The starting design was an 80-residue minibinder modelled against the bacterial growth inhibitor PemK.

Target sequence: MRRGDLVTIAGRIGGDYEGKPRPAVIIQSDDFPETDSVTVSPLTSVDADAPLLRLRIDPTPTNNLRHTSWVMIDKIATVRRVNIGQAFGRLDDAELVQLNRALPVFLGLAG

Starting binder: VLYEMDGGILVLQFDVEDKSDSTADFLIDFFIKEGGFTLQPDDDKEIISLKNKKYELYIMFFDRPNGGTYYIALQPKEDN

Here is the predicted structure of the unmutated complex.
């Protein structure tokens, strides 16, 4: 598991009413490989008009998504490793650059 | 590969060499006919959702250049 990997997280994680599994991107630094839980940002294929809180990811041969999806920048969660499946894909470098720009803005670190 | 996750959730994740939805169609039909599941509406295009009296079932399929990966989760319903 590495930062930028796309994984599926088990349902009922993050406390939302949905209760279903969903794709997520690992946002935790590779310098912390031994934590009990992993920090992720989940993805949705539901388009919301919230461009500062949603990072658009189109399907590519490396991310392996079937539908346009959005990283939910505001829904950062920690997930126990037992609740994370195998990586199914990975964000490419351009997608990671966009993620690296969005996260600090949301967290109040870009200033 | 079969995972036992928190909350009694069972997950099967596996690769196929066929890009068609034929495996998903088979699984949906099988669970409806043999497990009493009904297909549920879901706005999220990545997820196929089914439920029966006892369980929720979720199917996701991710593309690979020469096939794909299925993620299938069987989750007990919460009783309260």
């Amino acid at each position: 598991m590495r930062r930028g990997d796309l994984v599926t997280i088990a349902g009922r994680i993050g406390g939302d009413y949905e209760g279903k599994p969903r794709p997520a991107v690992i946002i935790q630094s590779d310098d912390f490989p031994e934590t009990d839980s992993v920090t992720v940002s989940p993805l949705t294929s539901v388009d919301a008009d919230a461009p500062l809180l949603r990072l658009r990811i189109d399907p590519t041969p490396t991310n392996n998504l079937r539908h346009t999806s959005w990283v939910m920048i505001d829904k950062i969660a920690t997930v126990r490793r037992v609740n994370i499946g195998q990586a199914f894909g990975r964000l490419d470098d351009a997608e990671l650059v966009q993620l690296n720009r969005a996260l600090p803005v949301f967290l109040g670190l870009a200033g | 590969v079969l995972y036992e996750m928190d909350g009694g959730i069972l997950v099967l994740q596996f690769d196929v060499e066929d890009k068609s939805d034929s495996t998903a169609d088979f699984l949906i039909d099988f669970f409806i006919k043999e497990g009493g599941f009904t297909l549920q509406p879901d706005d999220d295009k990545e997820i196929i959702s089914l439920k029966n009296k006892k369980y929720e079932l979720y199917i996701m399929f991710f593309d690979r250049p020469n096939g794909g990966t299925y993620y299938i989760a069987l989750q007990p319903k919460e009783d309260n």

The binder laid its strands against PemK, with its Tyr58, Met60 and Tyr71 gathered around target Pro21. Its acidic residues met the target's basic ones, pairing Asp6 with Arg80, Asp21 and Asp63 with Arg66, Asp42 with Lys20, Asp44 with Arg22, and Glu56 and Glu78 with Arg12. Every structure and effect on binding here was computed rather than measured.

## Variant 1: positions 21, 47 and 60

With Asp21 to Gln, Ile47 to Phe and Met60 to Phe, the binder was predicted to bind about as well as the start. Gln21 gave up the salt bridge to target Arg66, Phe47 lost target Pro21, and Phe60 traded target Thr8 for Pro23. Binder Glu46 also left target His67 for Ser45. Gains may have offset losses, and the starting design stayed.

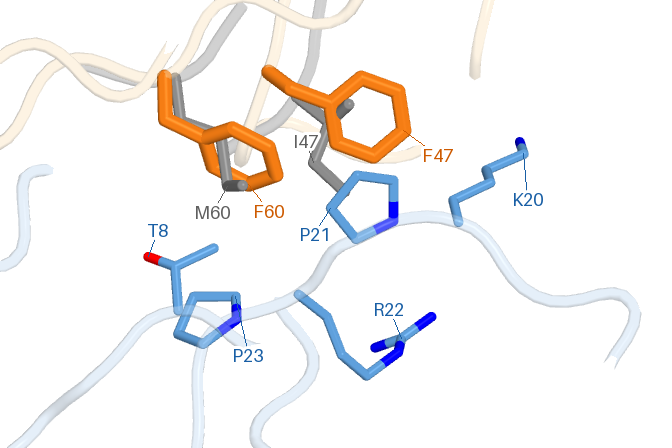
Met60 to Phe and Ile47 to Phe (old side chains gray, new orange) beside target Thr8, Lys20, Pro21 and Pro23 (blue). Here and below, any dashes link polar atoms that lie close in one sampled model; some don't hold up in repeat predictions, and the text doesn't count them.

## Variant 2: positions 46 and 63

Glu46 to Asn with Asp63 to Asn was a predicted improvement on the start. Position 46 exchanged hydrogen bonds to target His67 for one to target Ser69 and contact with Pro23. Asn63 kept the backbone pairing with target Asn64 and replaced the salt bridge with hydrogen bonds to target Arg66 and the Leu65 backbone. An amide both donates and accepts hydrogen bonds, which may suit that loop, though neither mutation was tested alone. Both were carried forward.

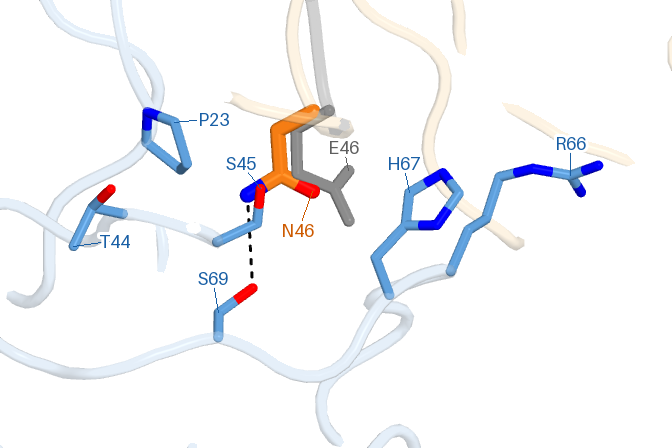
Glu46 to Asn near target Pro23, His67 and Ser69.

## Variant 3: position 1

For Val1 to Asn, the computed interface was better than that of the best design so far. Valine had only grazed target Gln86, and asparagine made no lasting contact, so the contacts did not explain the gain. Asn1 was kept.

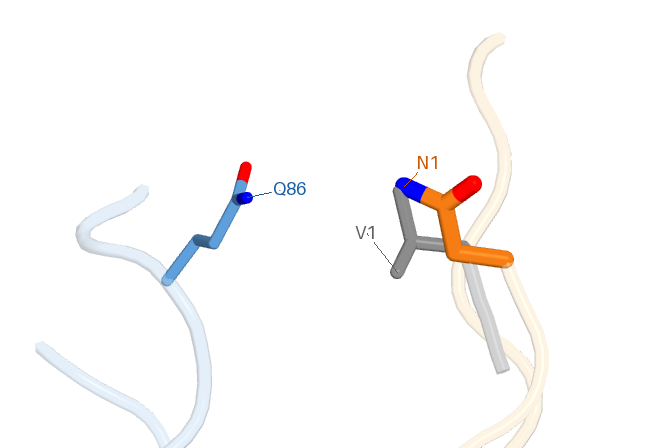
Val1 to Asn near target Gln86.

## Variant 4: position 58

With Tyr58 to Asp, the modelled complex seemed more loosely bound. Tyrosine had rested on target Lys20 and Pro21, whereas aspartate reached only the proline, and binder Asp42 and Glu56 lost their salt bridges. A small charged group was probably a poor cover for the proline ring and lysine's hydrocarbon stem. Tyr58 stayed.

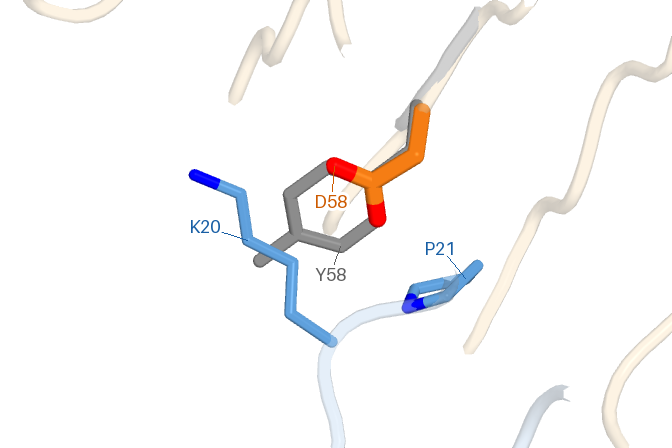
Tyr58 to Asp beside target Lys20 and Pro21.

## Variant 5: positions 5, 13 and 63

The computed verdict on Met5 to His, Gln13 to Thr and Asn63 to Trp was detrimental. His5 added a hydrogen bond to the target's Val82 backbone, while Thr13 made no steady contact. Trp63 still lay against target Asn64 and Arg66 but lost asparagine's hydrogen bonds to Leu65 and Arg66. That loss was a plausible but unisolated cause, and all three were dropped.

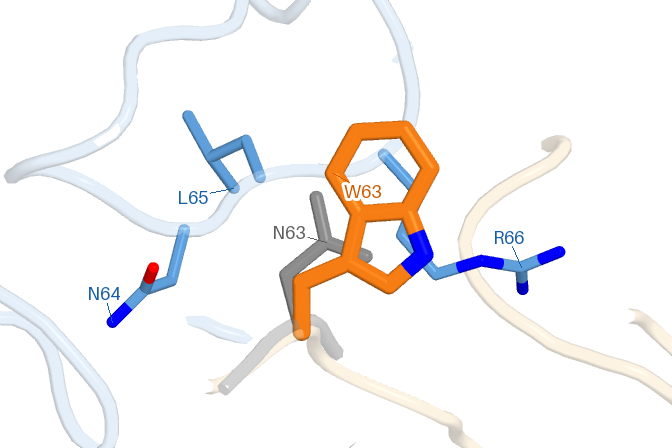
Asn63 to Trp beside target Asn64, Leu65 and Arg66.

## Variant 6: position 13

With Gln13 to Asp introduced, predicted affinity held about steady. Glutamine had brushed target Thr8, Gly85 and Gln86, and aspartate brushed only Gln86. Little seemed to depend on such light contact, and Gln13 stayed.

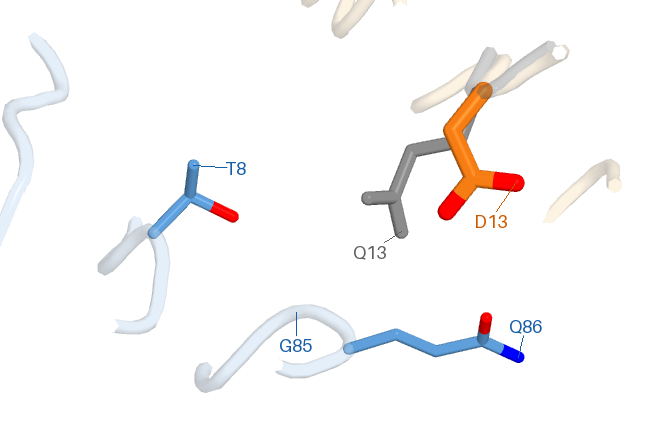
Gln13 to Asp near target Thr8, Gly85 and Gln86.

## Variant 7: positions 5, 42 and 45

Given Met5 to Ala, Asp42 to Glu and Lys45 to Pro, the binder was expected to bind worse. Glu42 preserved the salt bridge to target Lys20, but Ala5 no longer reached target Ala10. Pro45 lost a backbone hydrogen bond to target Ser45, and neighbouring binder Asp44 lost its bonds to target Arg22 and Thr44. Proline may have distorted the loop, although the shorter residue 5 could also have mattered. None was kept.

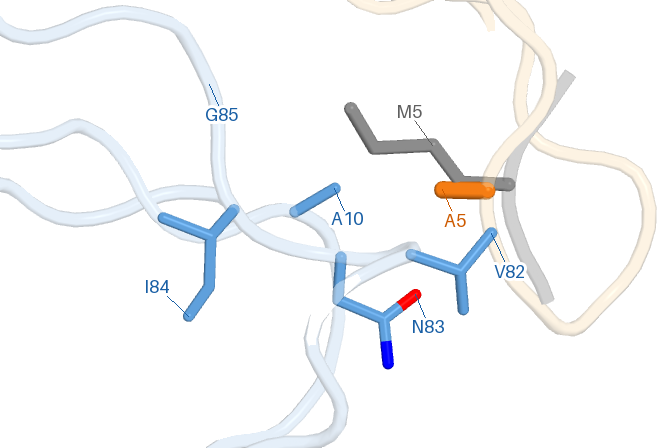
Met5 to Ala near target Ala10 and Asn83.

## Variant 8: positions 44 and 45

Asp44 to Gln with Lys45 to Ser was a predicted step back. Asp44 had formed a salt bridge with target Arg22 and hydrogen bonds with target Thr44 and Ser45, whereas glutamine hardly touched PemK. The new serine bonded to target Lys20 but gave up His67. The short, charged aspartate probably fitted this polar patch better, though the two effects were not separated. Both mutations were discarded.

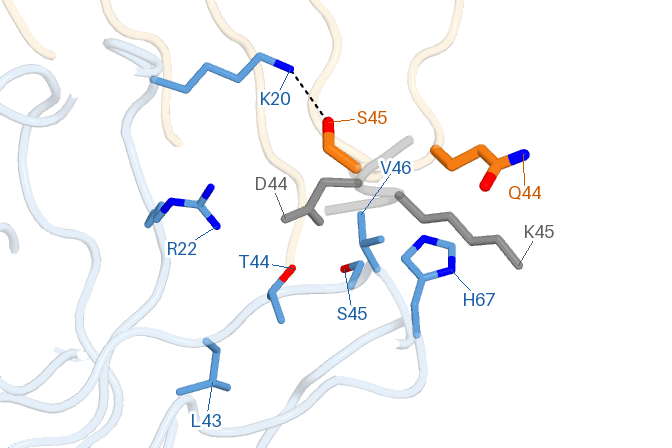
Asp44 to Gln and Lys45 to Ser near target Lys20, Arg22, Ser45 and His67.

## Variant 9: position 58

For Tyr58 to Phe, the modelled interface was roughly equal to that of the best design so far. Phenylalanine covered target Lys20 and Pro21 as tyrosine had. Set beside the aspartate result, this suggested that the ring mattered and the hydroxyl was dispensable. Tyr58 remained.

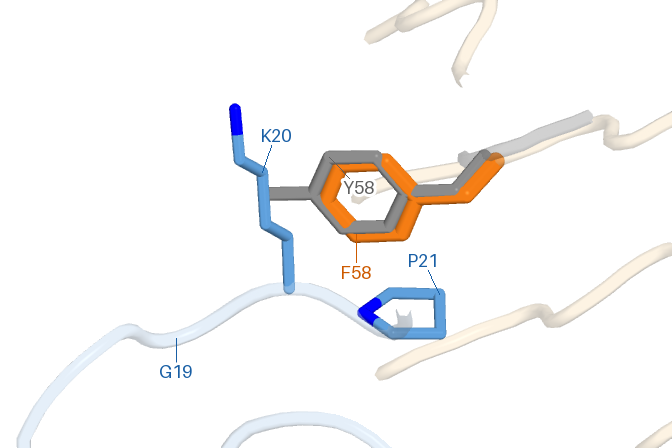
Tyr58 to Phe beside target Gly19, Lys20 and Pro21.

## Variant 10: position 78

With Glu78 to Ile, the predicted complex seemed about as tightly bound. Isoleucine still leaned on target Arg12 but could not form the salt bridge. Binder Glu56 also paired with that arginine, perhaps making a second acid unnecessary. Glu78 stayed.

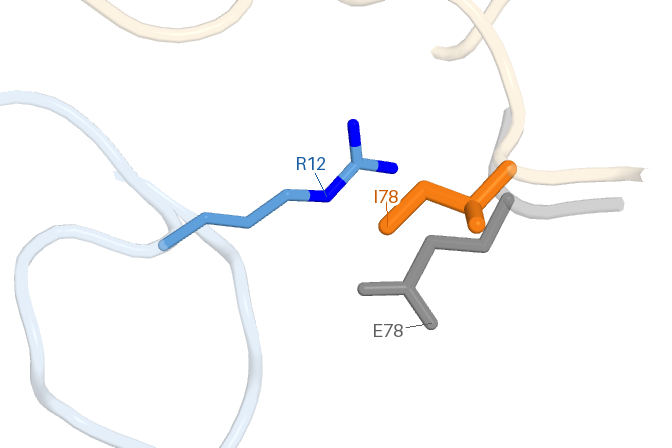
Glu78 to Ile beside target Arg12.

## Variant 11: positions 11, 13 and 69

Together, Val11 to Ala, Gln13 to Asp and Thr69 to Ser were computed to be beneficial. Position 11 had no stable target contact before or after. Asp13 now settled against target Gln86, and binder Ser69 hydrogen bonded to it, where threonine had lacked a partner. Binder Phe62 also reached that glutamine. Since Asp13 alone had been neutral, the gain probably needed at least one of the other mutations, whose smaller side chains may have allowed a closer fit. All three were carried forward.

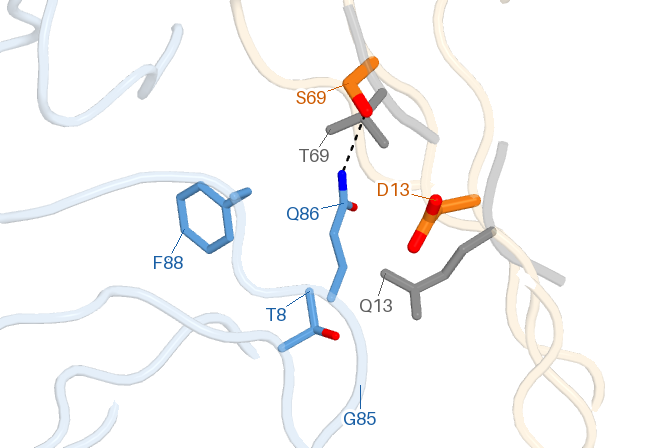
Gln13 to Asp and Thr69 to Ser near target Thr8, Gln86 and Phe88.

## Variant 12: positions 58 and 63

With Tyr58 to Met and Asn63 to Thr introduced, predicted affinity fell. Met58 touched target Pro21 but missed Lys20. Thr63 gained hydrogen bonds to target Asn64 while losing those to Leu65 and Arg66. Both losses echoed earlier variants, so either could have been responsible. Neither mutation was kept.

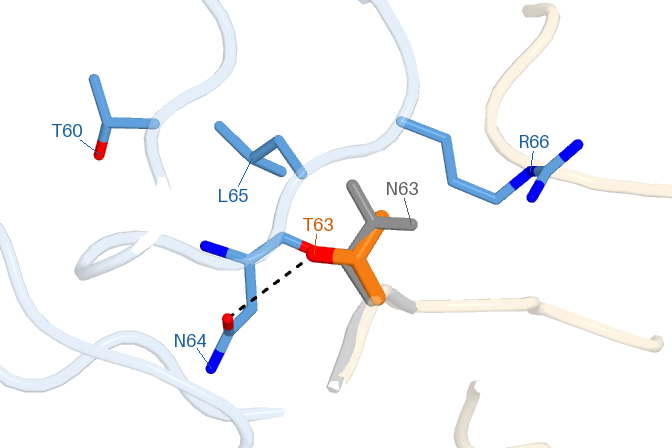
Asn63 to Thr beside target Asn64, Leu65 and Arg66.

## Variant 13: positions 13 and 56

After Asp13 to Lys and Glu56 to Ala, the binder was predicted to bind worse. Lys13 still lay against target Gln86, but Ala56 lost the salt bridge to target Arg12. Both mutations also made the binder more positive, which probably suited this basic surface poorly. They were dropped.

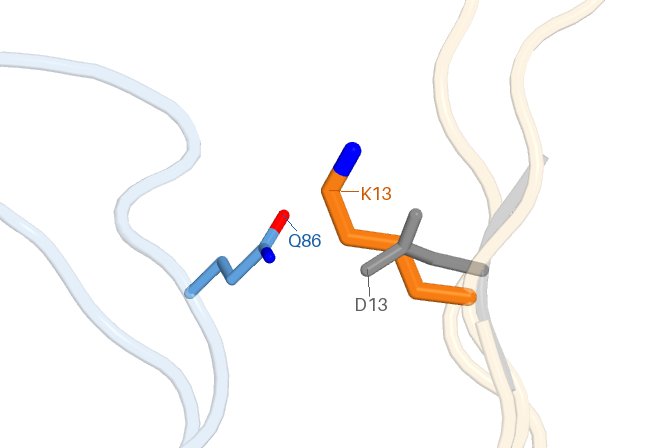
Asp13 to Lys beside target Gln86.

## Variant 14: position 61

Phe61 to Arg brought no clear predicted change from the best design so far. Arginine rested on target Arg66 as phenylalanine had, but put like charges close together, and binder Lys19 and Asn63 lost their hydrogen bonds to that residue. The contacts left this tolerance unexplained. Phe61 stayed.

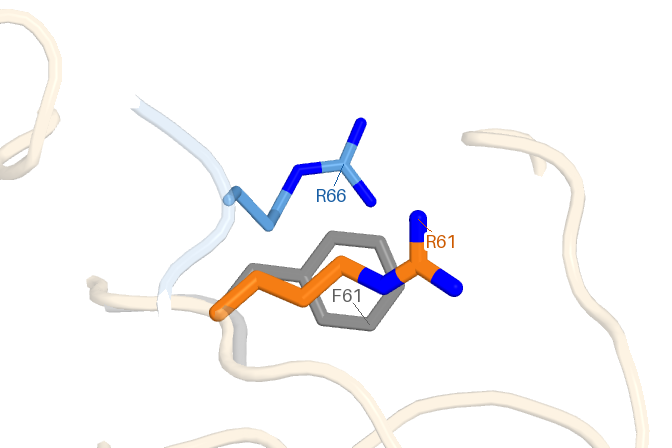
Phe61 to Arg beside target Arg66.

## Variant 15: positions 43, 76 and 78

For Asp43 to Pro, Pro76 to Ala and Glu78 to Val, the computed interface was about as good as before. Pro43 made fuller contact with target Val46. Ala76 kept the hydrogen bond to target Arg12, which came from the binder's backbone, and Val78 touched that arginine without a salt bridge, much as isoleucine had. None was adopted.

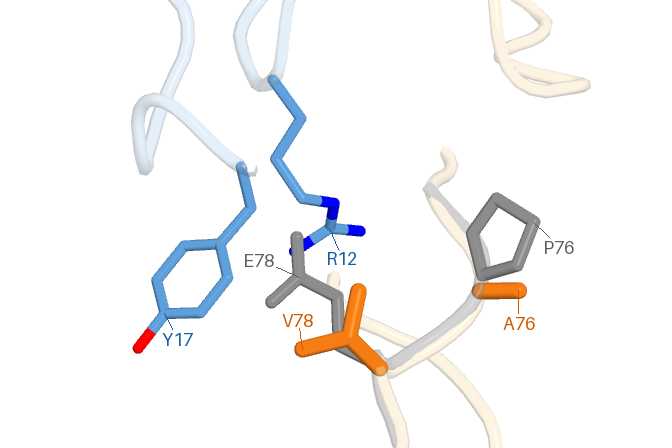
Glu78 to Val and Pro76 to Ala near target Arg12 and Tyr17.

## Variant 16: position 71

With Tyr71 to Leu, the modelled complex seemed looser. Tyrosine had spanned target Thr8 and Gln86, but leucine reached only Thr8, and binder Phe62 also lost the glutamine. The larger ring probably helped hold this patch together, and it stayed.

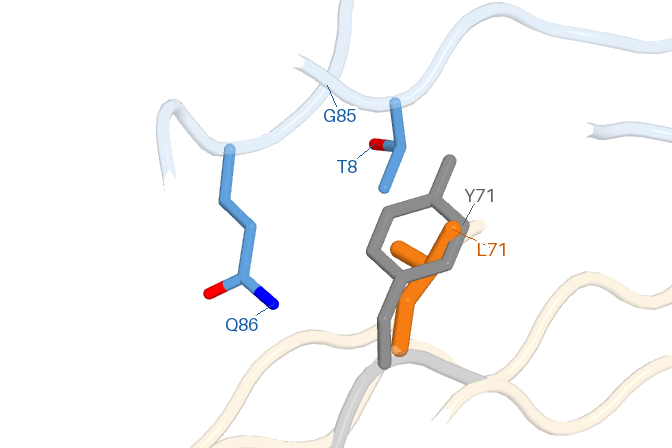
Tyr71 to Leu near target Thr8, Gly85 and Gln86.

## What PemK wants from a binder

The best design overall was variant 11, predicted to bind far better than the start. It carried Val1 to Asn, Val11 to Ala, Gln13 to Asp, Glu46 to Asn, Asp63 to Asn and Thr69 to Ser.

Final binder: NLYEMDGGILALDFDVEDKSDSTADFLIDFFIKEGGFTLQPDDDKNIISLKNKKYELYIMFFNRPNGGSYYIALQPKEDN

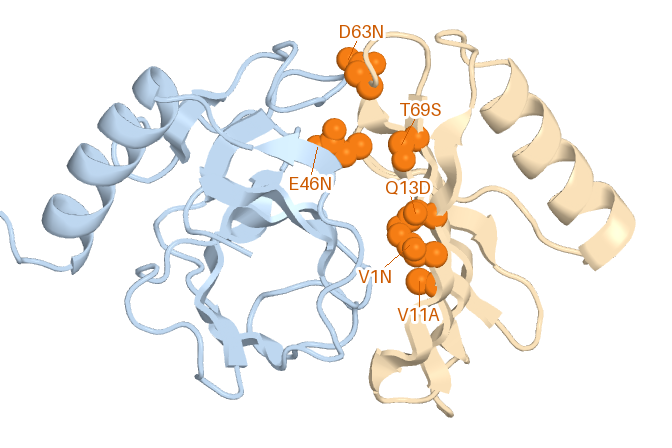
The final complex, with the target pale blue, the binder pale orange and side chains that differ from the start as orange spheres.

The predictions most clearly favored aromatic rings at binder position 58, over target Lys20 and Pro21, and at 71, across target Thr8 and Gln86. On evidence from combined mutations, they also favored compact polar binder residues: Asp44 at target Arg22 and Ser45, Asn46 at target Ser69, Asn63 along target Asn64 to Arg66, and Ser69 at target Gln86. Binder Met5 over target Ala10 and Glu56 facing target Arg12 looked worth keeping, while positions 61 and 78 tolerated the replacements tried. The changes to avoid, as modelled, were removing either ring, disturbing the loop at 44 and 45, sacrificing Asn63's hold on the target's Leu65 backbone, and stripping the acids from 13 and 56 together.